The binder covers a broad surface on its target, a glycerophosphodiester phosphodiesterase family protein from Pseudomonadota. This surface takes in an alanine-rich helix, a loop of prolines and aromatic residues near the N terminus, and several strands, some bearing polar and charged side chains.

The target sequence is: MTAPLPAWPYSPYIAHRGGGRLAPENTLAAMRVGAAHGFTMFEFDVKLSRDNVEVLLHDDDVDRTSNGHGPAASKTYAELAQLDAGSWYAPQYAGEPVPTFSAVARYALANGIACNVEIKPCPGREAETGAAVARAAAALWQDALPSPLLSS

The starting design, a minibinder of 71 residues, is: MKVQLNYLNIKDTPKGRRARKAWEAALEALEELGLEVEALTAEELVKKFGKYLPDSDEDDDDGIIVRERFN

At the start, binder helix 1 lies along the target helix from E126 to R135, helix 2 meets the target loop around W8, and strand 3 runs beside target P12 to I14. Every structure and binding outcome here comes from computation, with no experimental measurement behind it. Each step mutates the baseline, meaning the best design so far, and only a variant that ranks better replaces it.

## Step 1: K48R

K48, in binder helix 2, rests against target P6. With arginine in its place, the design ranks worse. R48 meets target L5 instead, and the binder shifts, gaining some contacts but losing those of strand 3 with target F39 and the I14 backbone. Since the charge is conserved, this shift is the likelier cause.

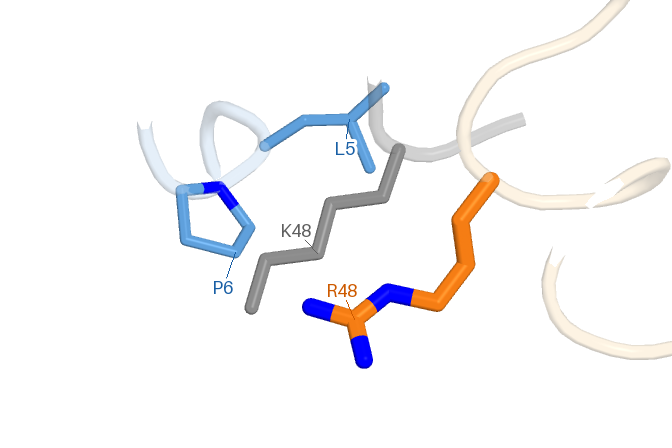
K48R is shown with target L5 and P6, with the old side chain gray, the new one orange and target residues blue. Here and below, any dashes link polar atoms that lie close in one sampled model; some don't hold up in repeat predictions, and the text doesn't count them.

## Step 2: K51V

Binder K51 sits in the loop after helix 2 and has no consistent partner on the target. Valine here is predicted to boost binding, and K51V enters the baseline. V51 lies against target W8, whose indole ring probably suits a compact hydrophobic neighbor better than a flexible, charged one.

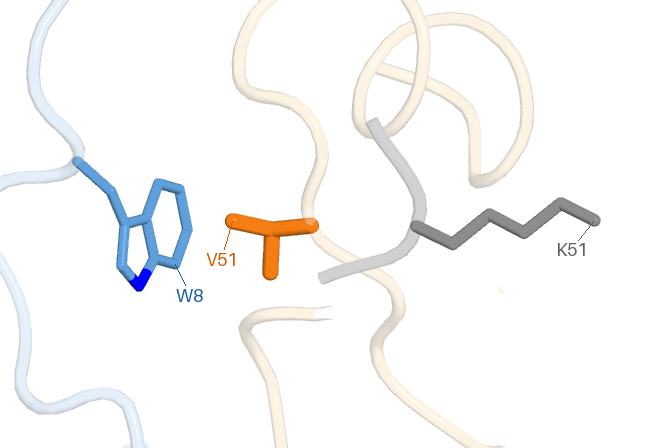
K51V is shown beside target W8.

## Step 3: Q4G and F49L

Q4G and F49L alter two binder residues that touch target W8. Q4, in strand 1, also pairs with the backbone of target L150, while F49, in helix 2, also covers target P6 and A7. Computed binding goes down sharply.

G4 makes only backbone hydrogen bonds, L49 reaches only W8, and binder N9 loses its backbone bond to target S152. Thinner packing and the flexibility of glycine in a strand may both contribute.

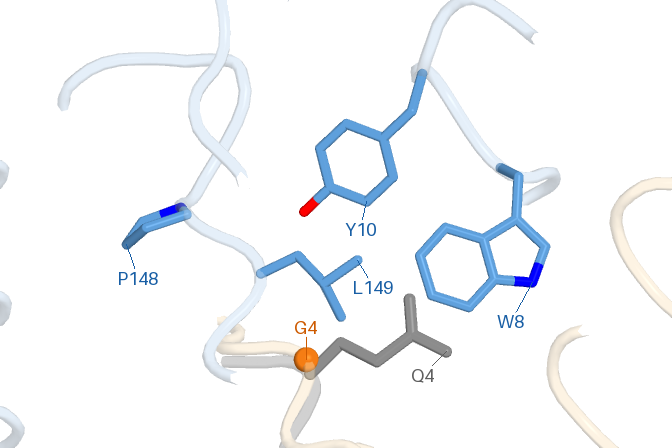
Q4G is shown with target W8, Y10, P148 and L149.

## Step 4: D62N

D62N removes the charge from a binder loop residue that only grazes target G20 and R21. Predicted binding is unchanged, so the baseline keeps D62. Asparagine makes equally little contact, which suggests that the charge matters little in this pose.

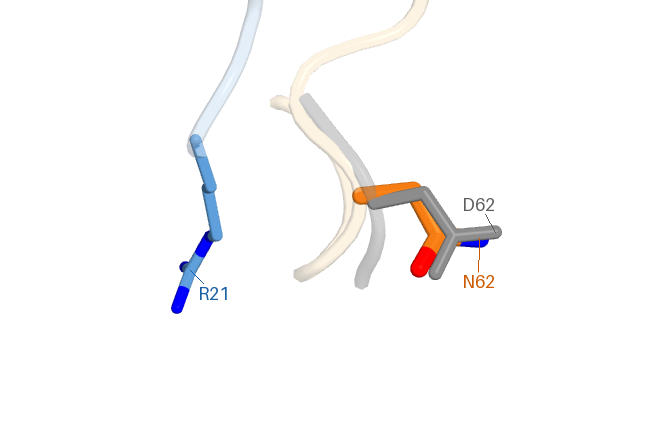
D62N appears beside target R21.

## Step 5: F49Y

F49Y adds a hydroxyl to the binder ring that covers target P6, A7 and W8. The variant ranks better and becomes the baseline. Y49 touches the same residues, so the contacts do not explain the gain, although a polar tip may suit a partly exposed ring.

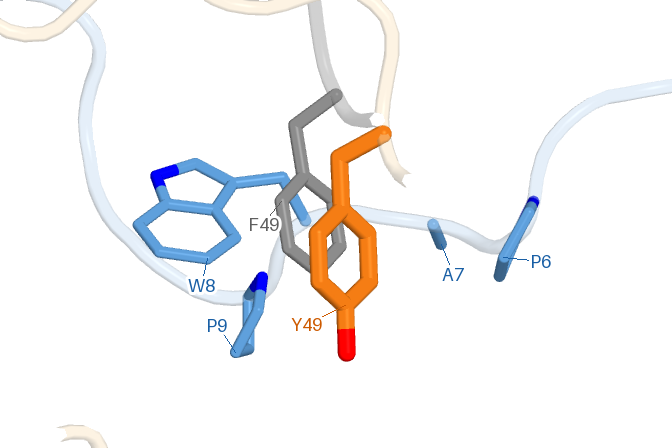
F49Y is shown against target P6, A7, W8 and P9.

## Step 6: R67M

Binder R67, just beyond strand 3, leans on target W8 and P12 and hydrogen bonds to the backbones of Y10 and P12. Mutation to methionine is computed to be neutral and is not kept. M67 loses the Y10 bond but retains the rest, so the charged end of arginine appears dispensable.

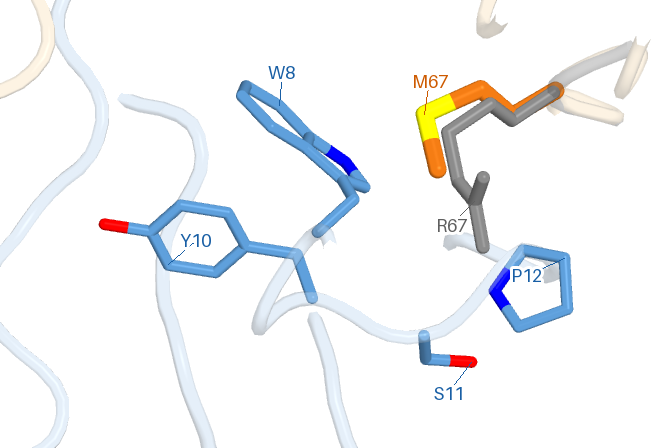
R67M is shown with target W8, Y10, S11 and P12.

## Step 7: Q4T

In the current baseline, binder Q4 spans target W8, Y10 and L149 while pairing with the L150 backbone. Threonine here is computed to be unfavorable. T4 holds on to L149 and L150 but loses both aromatic residues, and binder N9 and A19 lose contacts with target S152. Threonine generally suits strands, but it is probably too short for this site.

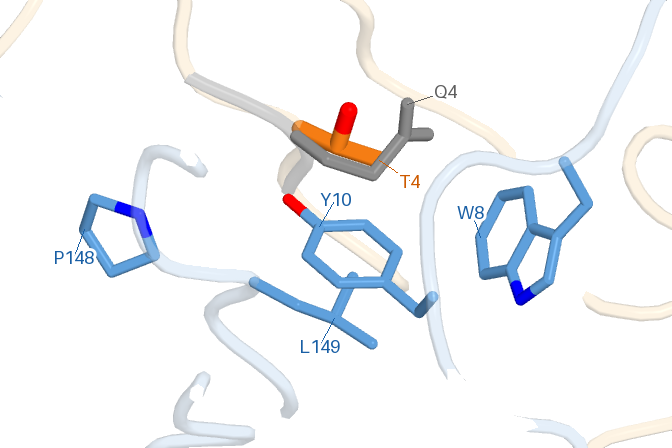
Q4T appears with target W8, Y10, P148 and L149.

## Step 8: Q4W

Q4W puts a large ring in place of the same glutamine, next to target W8, Y10 and L149. The design ranks level with the baseline, and Q4 stays. W4 occupies a different patch, formed by target A137, A138, W141, S147 and P148, while binder M1 loses contacts in that area. The gains and losses plausibly cancel.

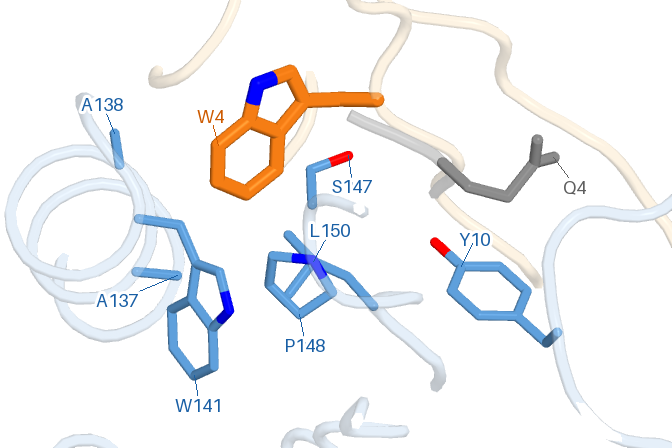
Q4W is shown with target Y10, A137, A138, W141, S147, P148 and L150.

## Step 9: E32T

E32, in binder helix 1, forms a salt bridge with target R135. Replacing it with threonine leaves predicted binding unchanged, and the mutation is set aside. T32 has no lasting contact with the target. The bridge evidently adds little, as is common for surface ion pairs that compete with water.

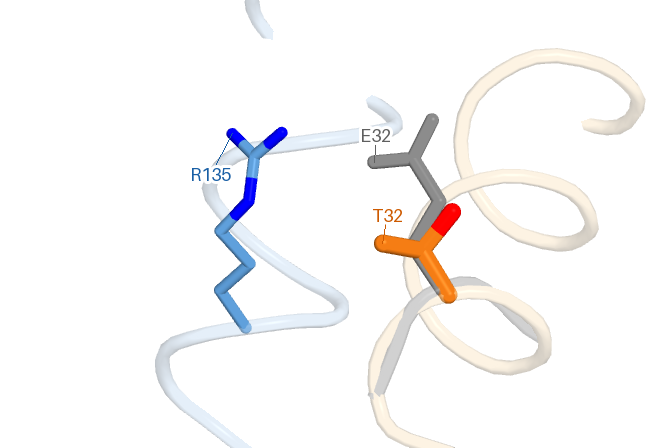
E32T is shown near target R135.

## Step 10: L45E and I64E

Two hydrophobic binder residues become glutamate: L45 in helix 2, which touches target W8, and I64 in strand 3, which touches target F39. Predicted binding is reduced. E45 remains against W8, but E64 leaves F39, and binder I65 loses its backbone bond to target I14. Charge probably suits these aromatic surfaces poorly, though either mutation could carry the cost.

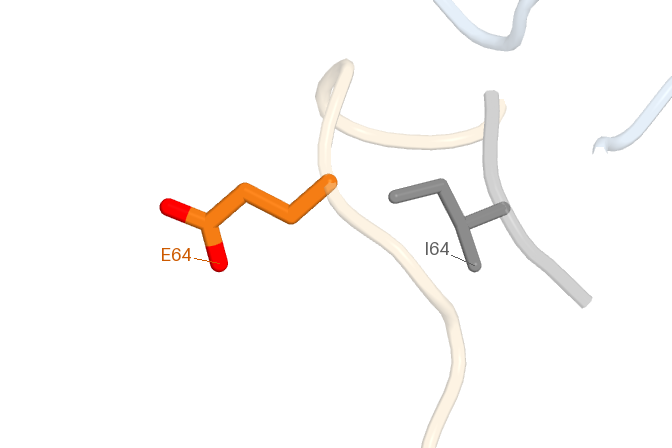
I64E is shown with the old binder laid onto the new pose, with no target residue near enough to draw.

## Step 11: A19T and A26K

A19T and A26K enlarge two alanines of binder helix 1. A19 touches target S152 and hydrogen bonds to it through the backbone, while A26 sits over target G130. The pair ranks far worse.

The binder can no longer be placed reliably, so there are no new contacts to read. Alanine facing glycine lets helices approach closely, and lysine may wedge them apart, but threonine could also crowd S152.

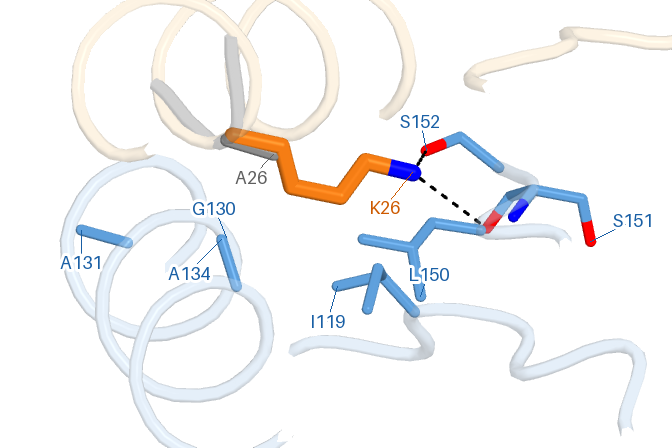
A26K is shown with target I119, G130, A131, A134 and L150 to S152.

## Step 12: K21F and W23T

In binder helix 1, K21F replaces a lysine lying on target E126 and A127, and W23T replaces a tryptophan that only brushes target S152. Together they are predicted to diminish binding greatly.

Neither new residue makes much contact, and the binder's N-terminal segment loses interactions with target W8, P148 and S152. Removing a positive charge near E126 may hurt, or W23 may support the binder's own fold. The double mutation cannot separate these possibilities.

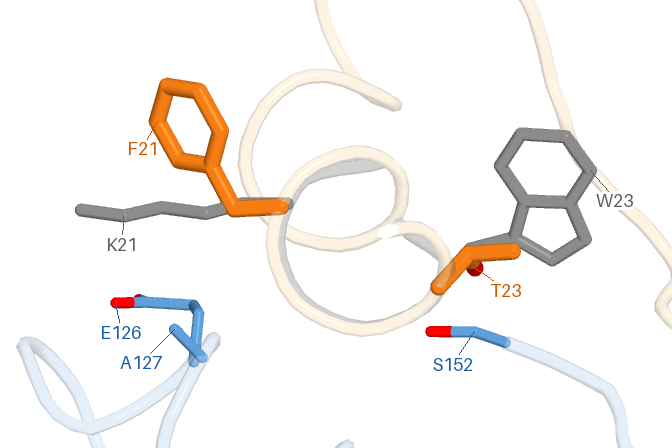
K21F and W23T appear with target E126, A127 and S152.

## Step 13: V66I

Binder V66, in strand 3, lies against target Y13. Computed binding holds steady with isoleucine, so valine remains. I66 gives up the Y13 contact and merely skims target P12, suggesting that the exact packing of this side chain is not critical.

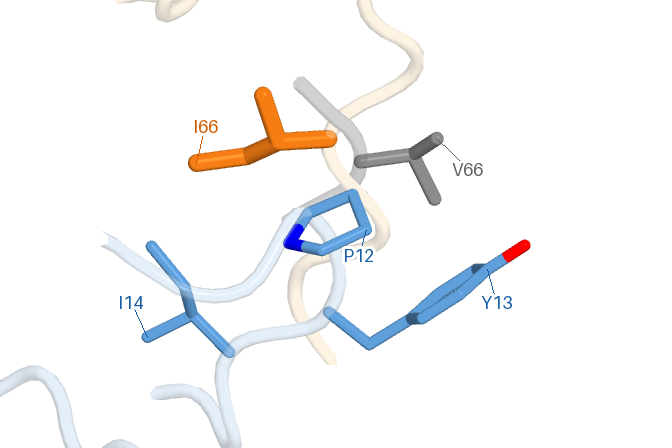
V66I is shown beside target P12, Y13 and I14.

## Step 14: Q4D and I64V

This step shortens binder Q4, which reaches target W8, Y10 and L149, to aspartate, and binder I64, on target F39, to valine. The combination is computed to be unfavorable.

V64 still meets F39, whereas D4 loses the glutamine's packing and its backbone bond to target L150. Binder V3 and N6 also lose contacts with L150. Aspartate is the likelier cause, in line with the other short side chains at position 4, but it is not tested alone.

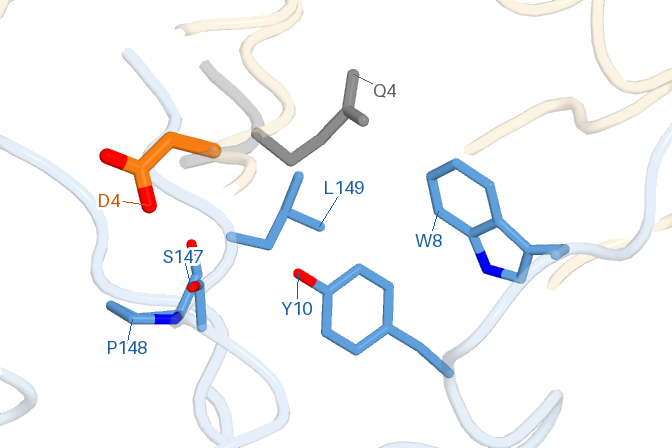
Q4D is shown with target W8, Y10, S147, P148 and L149.

## Step 15: Y7L and R67V

Y7L changes a binder strand 1 residue in faint contact with target S152, and R67V changes the arginine that engages target W8, Y10 and P12. Computed binding goes up, and both mutations join the baseline.

L7 settles against S152, while V67 keeps only the packing and backbone bond with P12. In the binder's acidic loop, D60 gains a hydrogen bond to target H16, and D62 a salt bridge to target R21. Better seating at several sites may explain the gain, which cannot be assigned to either mutation alone.

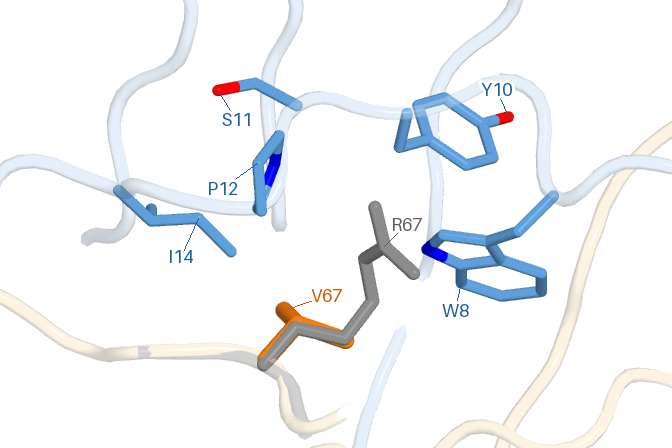
R67V appears with target W8, Y10, S11, P12 and I14.

## Step 16: K48Y

Binder K48, still resting on target P6, becomes tyrosine. The variant ranks about the same and is not carried forward. Y48 has only marginal contact with target L5 and P6. Close packing on P6 thus seems optional here, which supports the shifted pose as the explanation for K48R.

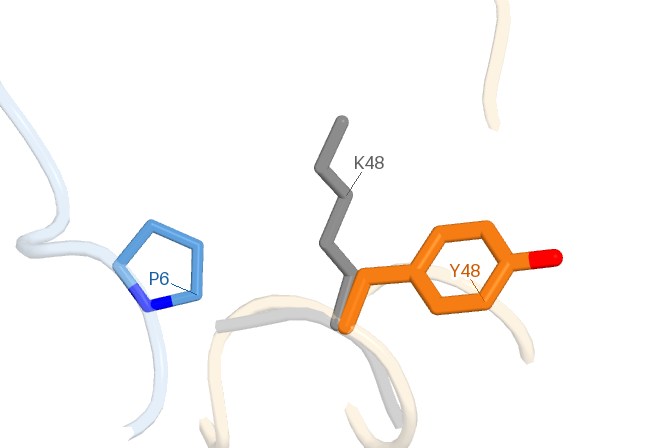
K48Y is shown near target P6.

## Step 17: L30I and R69Y

L30I reshapes a binder helix 1 side chain that touches target A134, and R69Y replaces a binder loop residue at the fringe of target W8. Predicted binding is unchanged, and neither is kept. I30 preserves the A134 contact and Y69 finds target P12. Both may be tolerated, or their effects may offset each other.

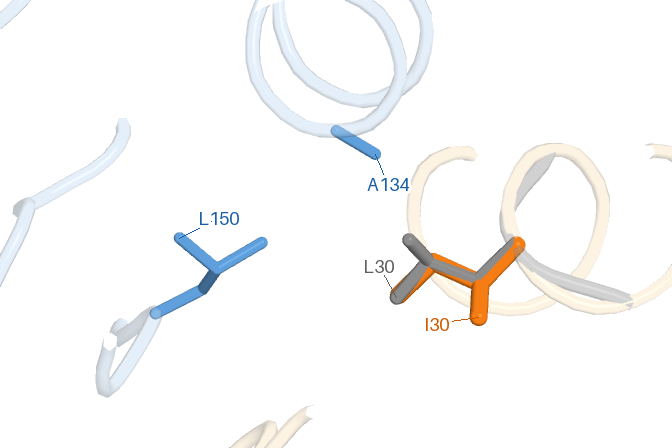
L30I is shown with target A134 and L150.

## Step 18: K21E and A26L

K21E reverses the binder's charge beside target E126, while A26L enlarges the binder alanine over target G130. Predicted binding is greatly reduced.

E21 now places one carboxylate close to another. L26 touches target I119, G130, V133, A134 and L150, yet binder M1, Q4 and L5 all lose contacts. Repulsion, crowding or both are plausible causes, since a side chain can gain neighbors while dislodging the interface around it.

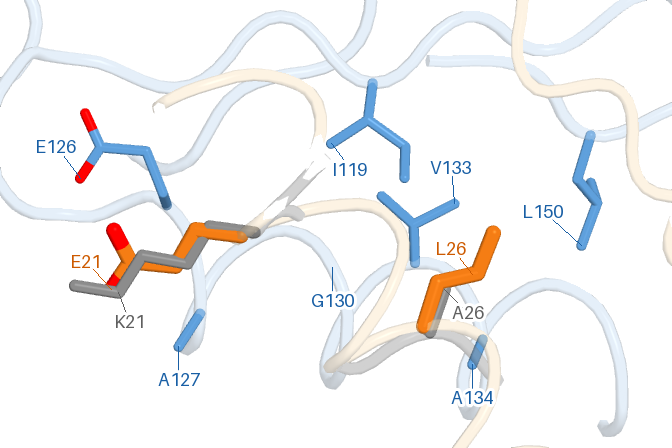
A26L and K21E appear with target I119, E126, A127, G130, V133, A134 and L150.

## Step 19: A25I

Binder A25, in helix 1, touches target A127. Isoleucine here is computed to be neutral, and the baseline stands. I25 reaches target A131 as well, so this position seems to have room for bulk without benefiting from it.

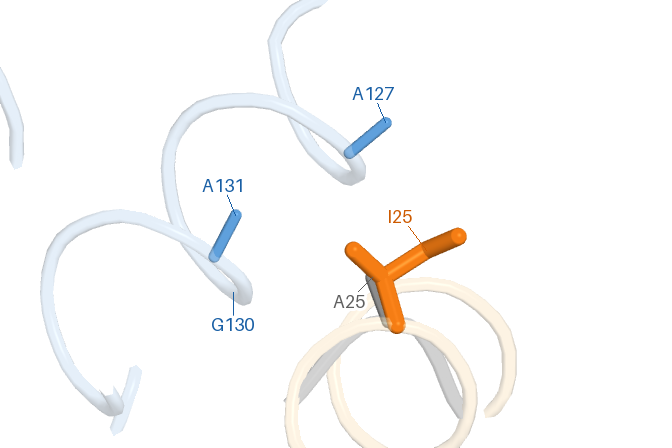
A25I is shown with target A127, G130 and A131.

## What the target wants

The best design is the baseline from step 15, which carries Y7L, F49Y, K51V and R67V. It ranks far better than the start, and its interface is predicted with confidence.

Its sequence is: MKVQLNLLNIKDTPKGRRARKAWEAALEALEELGLEVEALTAEELVKKYGVYLPDSDEDDDDGIIVVERFN

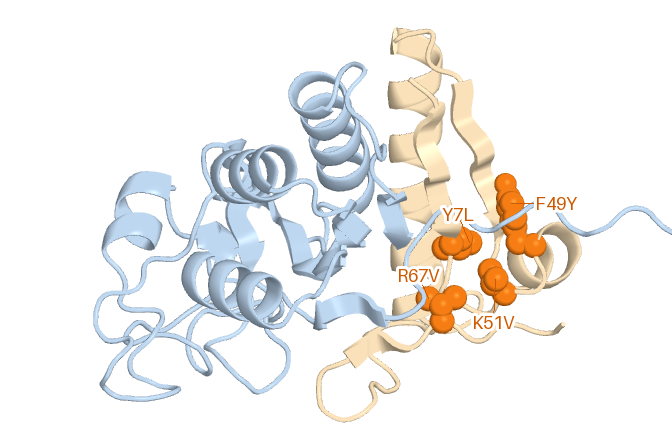
The whole final complex is shown with the target pale blue, the binder pale orange and the side chains that differ from the start as orange spheres.

The predictions favor a binder that pairs its backbone with the target in two places: strand 1 along target L150 to S152, and strand 3 with its flanking residues along target P12 to H16. Binder position 4 does best with a long side chain, either glutamine or the differently placed tryptophan. Around target W8, the favored binder residues are hydrophobic or aromatic, namely L45, Y49 and V51, and I64 offers a similar surface to target F39. Binder L7 and V67 are favored as a pair.

Along helix 1, the predictions favor keeping alanine at binder positions 19 and 26, lysine at 21 near target E126, and tryptophan at 23, although all of this evidence comes from double mutations. Binder positions 25, 32, 62, 66 and 67 each tolerate a single substitution, and position 48 accepts tyrosine but not arginine. The changes to avoid, as far as the predictions show, are short side chains at position 4, negative charge against the target's aromatic patches or E126, and added bulk opposite target G130.